Researcher: The target is the regulatory protein RecX from Sphingorhabdus sp.: MRSKTKHKTPAGALDNAAIRRLALRYVERYATSSTKLRHYLERKLAESRRNADADLENSPDISAVVQECVDAGYINDQSFADMRSRALVRKGFGPRRIEQELKMQRLGEAATQDARDEARENAWVAARNFARRKRIGPFASKIADPDLQRKQFQAFLRAGHDSRVARVFVSAAPGEEPEQAE

The starting design is a 93-residue minibinder: DVQFALDRLGDLLKEEYGIDFGPLLSPNSIYAFGDVQVEREGDNIKIYVDLDDRDPEEVKRLAKEFLEEQDEFESVDVEIELGELIINLKIRQ

In silico complex, binder last:
Amino acid sequence: MRSKTKHKTPAGALDNAAIRRLALRYVERYATSSTKLRHYLERKLAESRRNADADLENSPDISAVVQECVDAGYINDQSFADMRSRALVRKGFGPRRIEQELKMQRLGEAATQDARDEARENAWVAARNFARRKRIGPFASKIADPDLQRKQFQAFLRAGHDSRVARVFVSAAPGEEPEQAE
Amino acid sequence: DVQFALDRLGDLLKEEYGIDFGPLLSPNSIYAFGDVQVEREGDNIKIYVDLDDRDPEEVKRLAKEFLEEQDEFESVDVEIELGELIINLKIRQ
């Protein structure tokens, strides 16, 4: 008979095995990035330590657990970046906003290059999606007065659109979709 | 704790409306994740929440009621503009 000797973990503490179980449950439920998984695990560890007297010498190696998920193919940061960029384009977010989000998620330049290129290539489509969703310019029911146009222009800029593109859509009359300039 | 209150707001809006605050909600100078952009200058925090097709008045009421119950904020102003919730907070000294 093979003896099993289990190392006792203090009550309320999270060890590597517990962190690994949390990681696997998370990646089963959510399409995610390495940064999102790391953040989740770090939050769970911090919550655990608030409720228990944790031994710092036995701290789990969250970086190793995240890398295990990457090596096993549960996480692909490039695939996540590509999927996220396309979703943001569909919602009408422009290239500047998409680049900001990818940078803040710490996905790295190499993993995000294709996503950033595609966002720039689809800048017009994203601006059109934004205008349609917000009922601006061609998609408005009536011509906006100058004060509303100013607010609409600022909303385009916050959504990450180039100012020239934003002006084109804000200035367009209802029912008159502008053509993308060459 | 201001960060704790903002984390709780993020959890509430995500649970009730699926609003994505991203992996971190931090009141830095400027930050944008998912449906949210946050700007902070001193004791003033401005949060833009893209509402998409959600009911703006329902989201506004929920966010305002929650934030007004938090001791961390001296004032809470919530506006709806162009499909966005615009939250202006002043941190209590």

How does it sit?

Modeller: All structures and changes in binding here are computed, not measured. The binder faces a positively charged, largely helical surface. In one loop, its Tyr31 and Phe33 rest against target Met104, Gly34 makes backbone hydrogen bonds to target Arg97 and Glu101, and Asp35 pairs with target Lys91. Binder Asp20, Asp50, Glu81 and Glu84 form further salt bridges.

Researcher: What does the loop mutation Y31H do?

Modeller: It is predicted to be harmless, with no gain, so the starting design remains the baseline. Histidine lies against target Met104 as tyrosine does, suggesting that either ring serves.

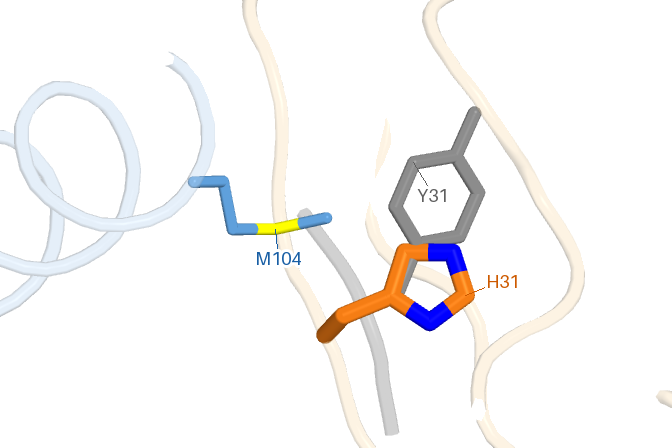
Y31H beside target Met104, with the old side chain gray, the new one orange and target residues blue. Throughout, dashed lines are the polar contacts of just the one model drawn; only those that persist from model to model count as bonds in the text.

Researcher: And L82E, in another loop?

Modeller: Predicted binding is weaker. Leucine nestles against target Lys151 and Gln152 while its backbone hydrogen-bonds to target Lys134. With glutamate, the binder has no reliable placement. Despite the nearby lysines, this spot may prefer a nonpolar side chain.

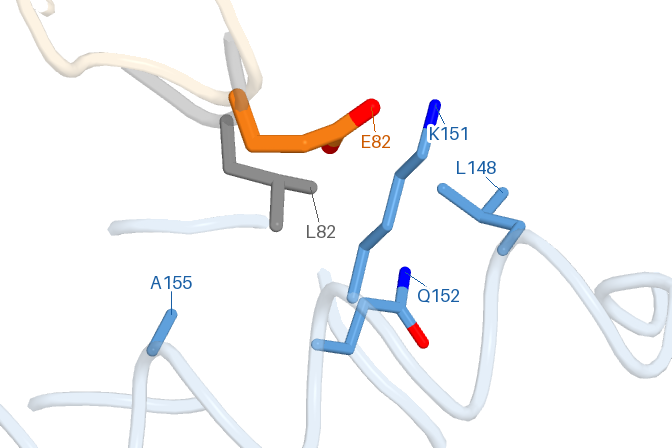
L82E with target Leu148, Lys151, Gln152 and Ala155.

Researcher: What about L82Y?

Modeller: This design is less likely to bind, by the model. Its pose is uncertain too, so I can only infer that the larger ring fits leucine's place poorly.

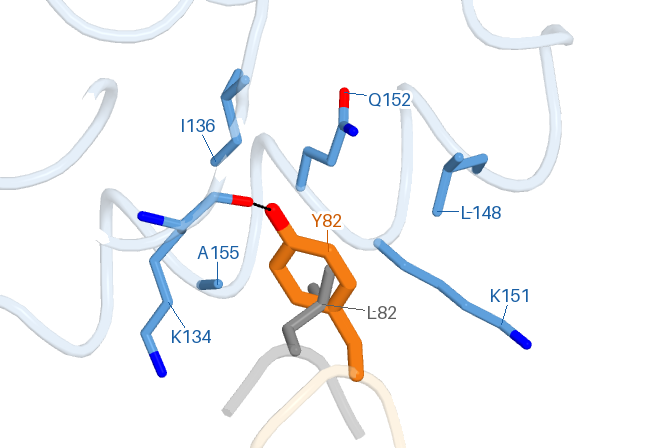
L82Y with target residues including Lys134, Lys151 and Gln152.

Researcher: How does P23V fare?

Modeller: It is predicted to be harmful. The loop proline only grazes target Lys36 and His39, and the valine design cannot be placed with confidence. The contacts don't explain the loss.

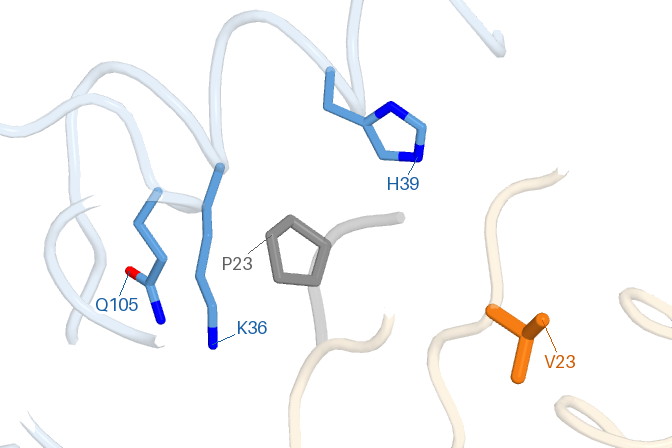
P23V overlaid on the earlier pose, near target Lys36, His39 and Gln105.

Researcher: What happens with L82R?

Modeller: The modelled interaction gets much weaker, and no dependable pose emerges. Leucine's nonpolar side chain gives way to a long, positive one, which target Lys134 and Lys151 may repel.

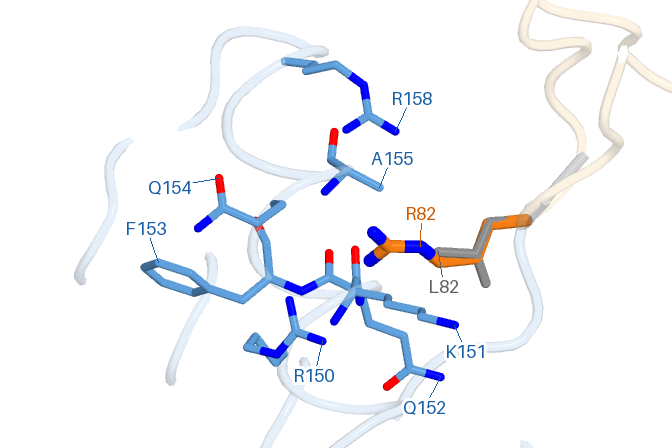
L82R overlaid on the earlier pose, with target residues including Lys151, Gln152 and Arg158.

Researcher: And P23H?

Modeller: Predicted binding is about the same, and the baseline stays. Histidine brushes target Arg43 instead of Lys36 and His39. Proline is evidently replaceable, though why histidine is tolerated and valine isn't remains unclear.

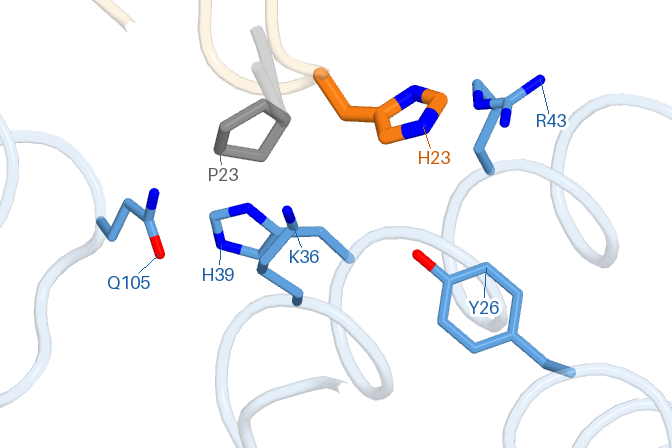
P23H with target residues including Lys36, His39 and Arg43.

Researcher: What does E84D do, on the fourth strand?

Modeller: It is predicted to be helpful, and this design becomes the baseline. The shorter acid trades a salt bridge with target Arg158 for one with target Lys134, while binder Glu81 switches its bridge from target Lys151 to Arg158. This pairing may suit the basic patch better, even though binder Lys14 and Asp20 come near like charges.

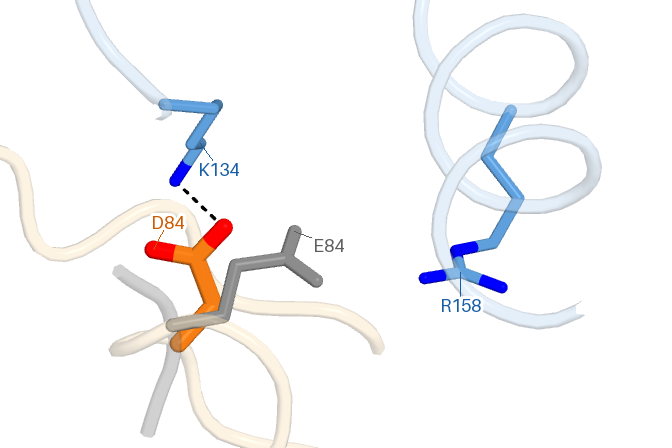
E84D with target Lys134 and Arg158.

Researcher: What about Y31S, G34A and D35E together in one loop?

Modeller: Predicted binding is stronger, and all three join the baseline. Ser31 gives up tyrosine's contact with target Met104, and its backbone hydrogen-bonds to target Arg97, as does that of binder Phe33. Ala34 loses glycine's backbone bond to Arg97, keeps the one to target Glu101, and settles against target Leu88, Phe93 and Arg97.

Glu35 retains the bridge to target Lys91 and reaches target Arg84 and Phe93, though it also nears the like charge of Glu101. Binder Asp20 loses its bridge to Arg84. The loop may fit more snugly, but no single mutation can take the credit from this comparison.

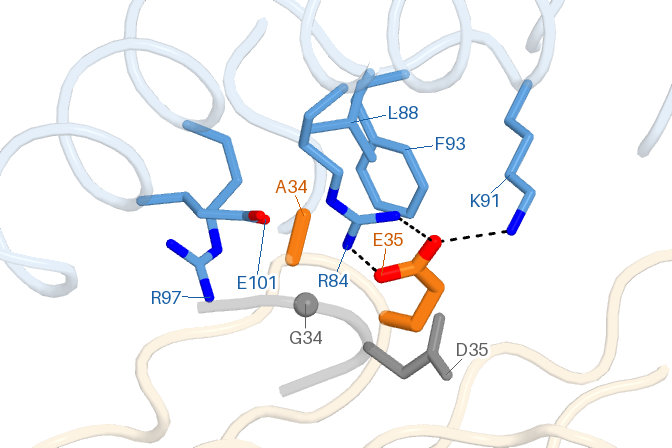
G34A and D35E with target Arg84, Leu88, Lys91, Phe93, Arg97 and Glu101.

Researcher: How does F4D, in the first helix, turn out?

Modeller: The modelled interaction is essentially unchanged, so the mutation isn't kept. Phenylalanine leans on target Glu47 and Arg50, whereas aspartate makes no consistent contact. That packing seems dispensable.

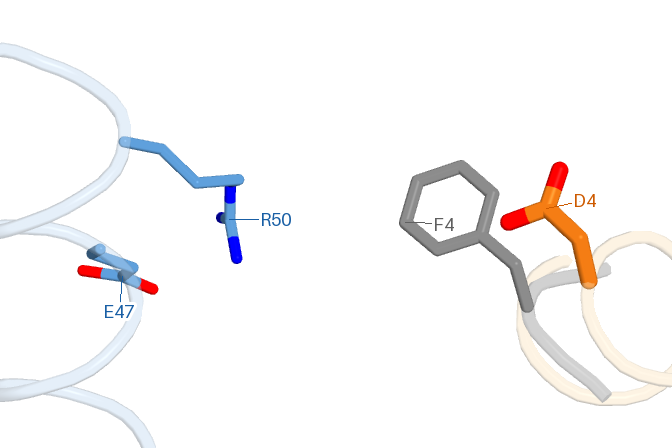
F4D with target Glu47 and Arg50.

Researcher: And L82Y on this baseline?

Modeller: It is predicted to be very harmful. Tyrosine preserves the backbone bond to target Lys134 but lies against target Leu148 and Lys151 instead of Gln152. Binder Glu81 loses its packing against Lys151, and binder Lys14 its hydrogen bond to target Tyr26. The ring may be crowding its neighbours.

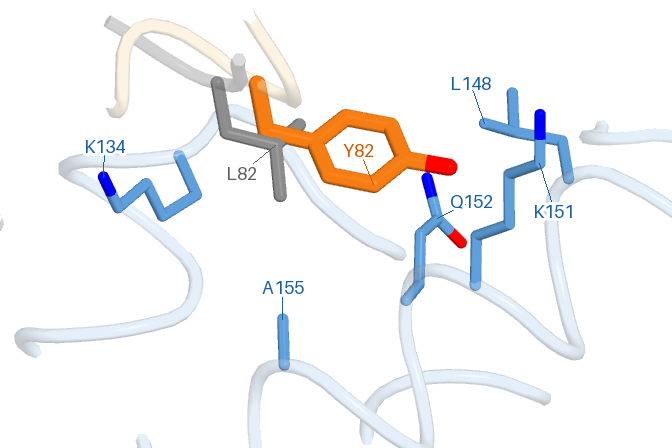
L82Y with target Lys134, Leu148, Lys151, Gln152 and Ala155.

Researcher: What does E35D, restoring the original residue, do?

Modeller: Predicted binding is much weaker. Aspartate holds target Lys91 but no longer reaches Arg84 or Phe93, and binder Ser31 and Phe33 lose their backbone bonds to target Arg97. In this setting, the shorter acid may pull the loop out of position.

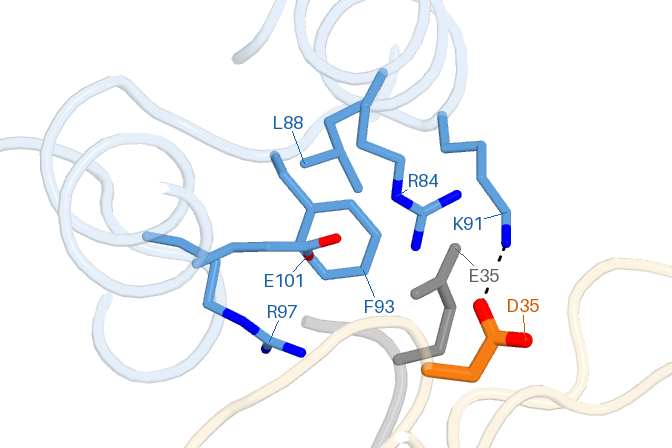
E35D with target residues including Arg84, Lys91, Phe93 and Arg97.

Researcher: What about L24Y?

Modeller: By the model, it is about as likely to bind, and leucine stays. This loop position goes from no regular contact to a light touch on target His39. Binder Lys14 and Asp20 lose their links to target Tyr26 and Lys36 respectively, at no evident net cost.

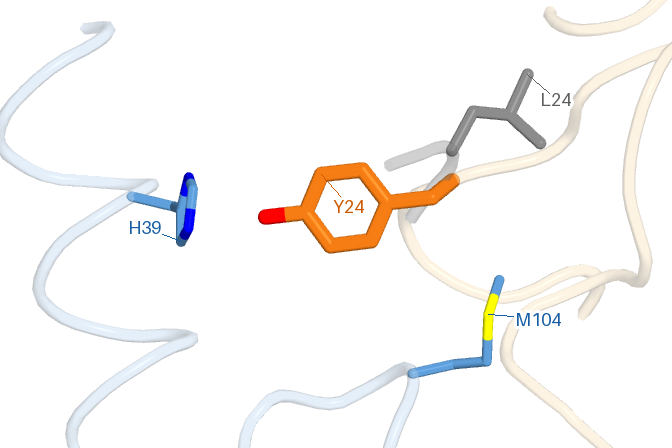
L24Y with target His39 and Met104.

Researcher: And Q37N, on the first strand?

Modeller: The modelled interaction gets stronger, making this the baseline. Glutamine rests against target Arg158, while the shorter asparagine hydrogen-bonds to target Arg97. Another bond to the arginine that the loop already holds may outweigh the contacts lost elsewhere, with target Tyr26, His39 and Met104.

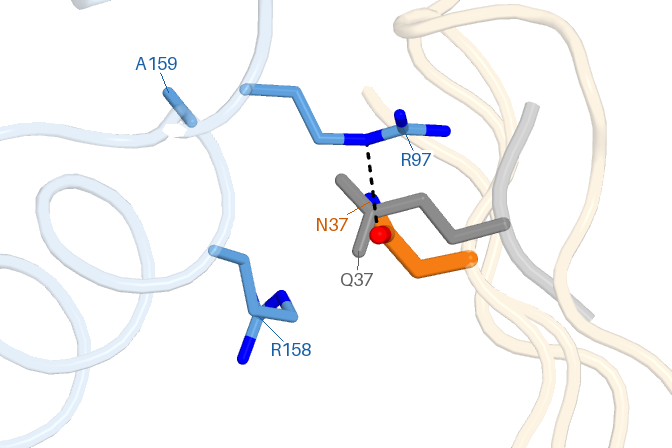
Q37N with target Arg97, Arg158 and Ala159.

Researcher: How does the loop mutation I30N fare?

Modeller: The design is far less likely to bind, by the model. Isoleucine only skims target Gln100 and Met104, and asparagine has no lasting contact. Further along, binder Ser31 and Ala34 lose contacts with target Arg97, and Glu35 with target Phe93, although binder Ala32 and Phe33 gain packing. The damage may therefore come indirectly, through the loop's shape.

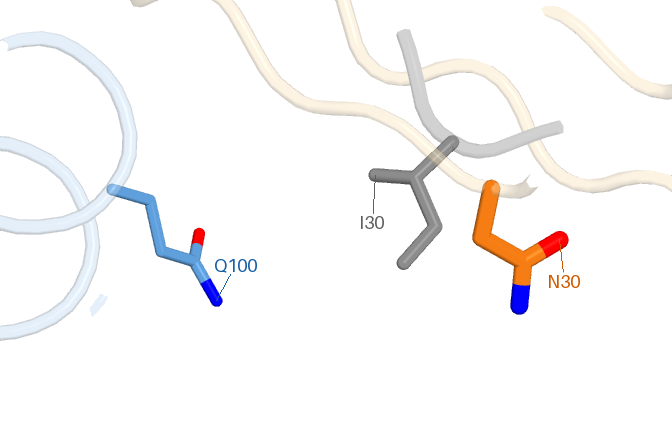
I30N with target Gln100.

Researcher: What happens with E35G?

Modeller: It is predicted to be harmless, though the baseline keeps glutamate. Glycine gives up the salt bridges to target Arg84 and Lys91 and scarcely meets Phe93, but it also removes a negative charge near target Glu101. Those bridges thus look dispensable here. Aspartate's penalty may reflect awkward geometry more than a missing bridge, although that comparison precedes Q37N.

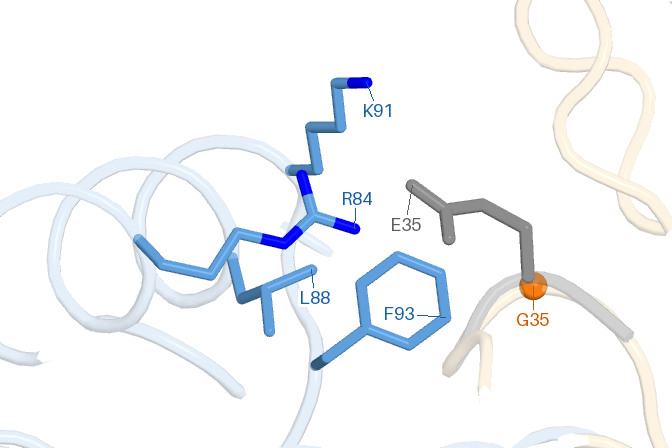
E35G with target Arg84, Leu88, Lys91 and Phe93.

Researcher: And E81R, on the third strand?

Modeller: Predicted binding is far weaker. Glutamate lies along target Lys151 and pairs with target Arg158, whereas the arginine design has no trustworthy pose. Repulsion from those two positive residues is a likely cause.

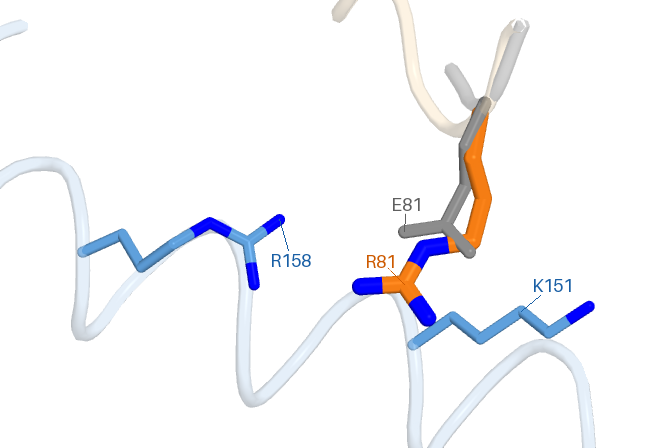
E81R overlaid on the earlier pose, with target Lys151 and Arg158.

Researcher: What does I30R do?

Modeller: The modelled interaction holds steady, and the baseline stands. Arginine packs against target Gln100, which isoleucine only brushes. Its long carbon stem may stand in for isoleucine in a way that asparagine cannot.

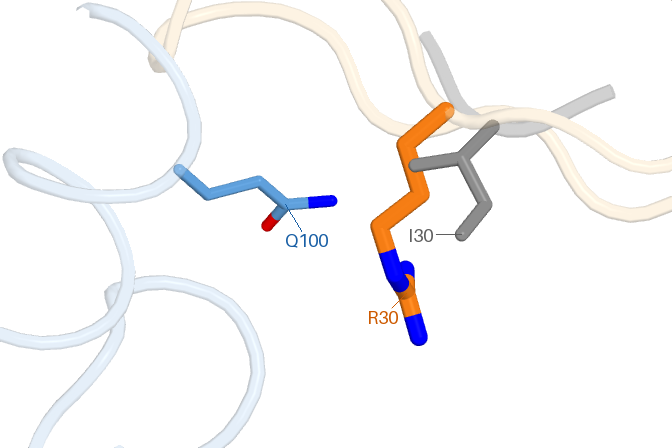
I30R with target Gln100.

Researcher: Which design comes out best overall?

Modeller: The one carrying Y31S, G34A, D35E, Q37N and E84D. Its predicted binding is far stronger than the starting design's, and its interface is modelled with confidence.

Its sequence is: DVQFALDRLGDLLKEEYGIDFGPLLSPNSISAFAEVNVEREGDNIKIYVDLDDRDPEEVKRLAKEFLEEQDEFESVDVEIELGDLIINLKIRQ

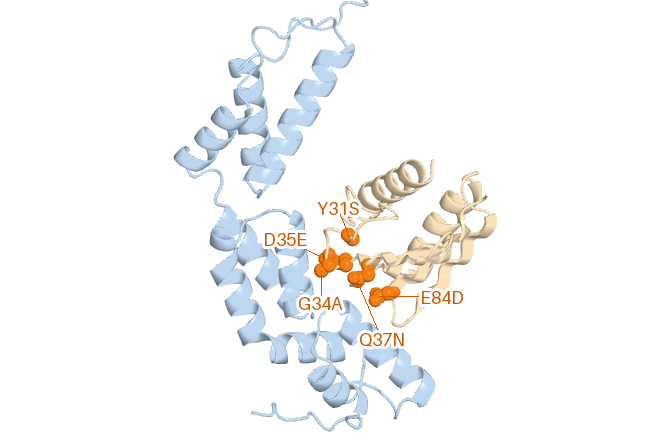
The whole final complex, with the target pale blue, the binder pale orange and side chains that differ from the start as orange spheres.

Researcher: So what does this target want from a binder?

Modeller: The predictions favor two anchoring regions. One centres on target Arg97, which hydrogen-bonds to binder Asn37 and the backbones of Ser31, Phe33 and Val36. The short amide at 37 helps in its own right. Small Ser31 and Ala34, the latter against target Leu88 and Phe93, are supported only as part of a group. Binder position 35 accepts glutamate or glycine, and position 30 isoleucine or arginine.

The other region sets acids against the target's basic residues: binder Asp50 with Arg133 and Lys134, Glu81 with Arg158, and Asp84 with Lys134. Among them, binder Leu82 fits against target Gln152 and is preferred to every replacement tried. Binder Tyr48 lies against target Arg158, though neither it nor Asp50 is tested by mutation.

The predictions argue against glutamate, arginine or tyrosine at binder position 82, arginine at 81, aspartate at 35 in the remodelled loop, asparagine at 30 and valine at 23. They favor keeping the acids paired, the leucine in place and the loop's backbone close to Arg97.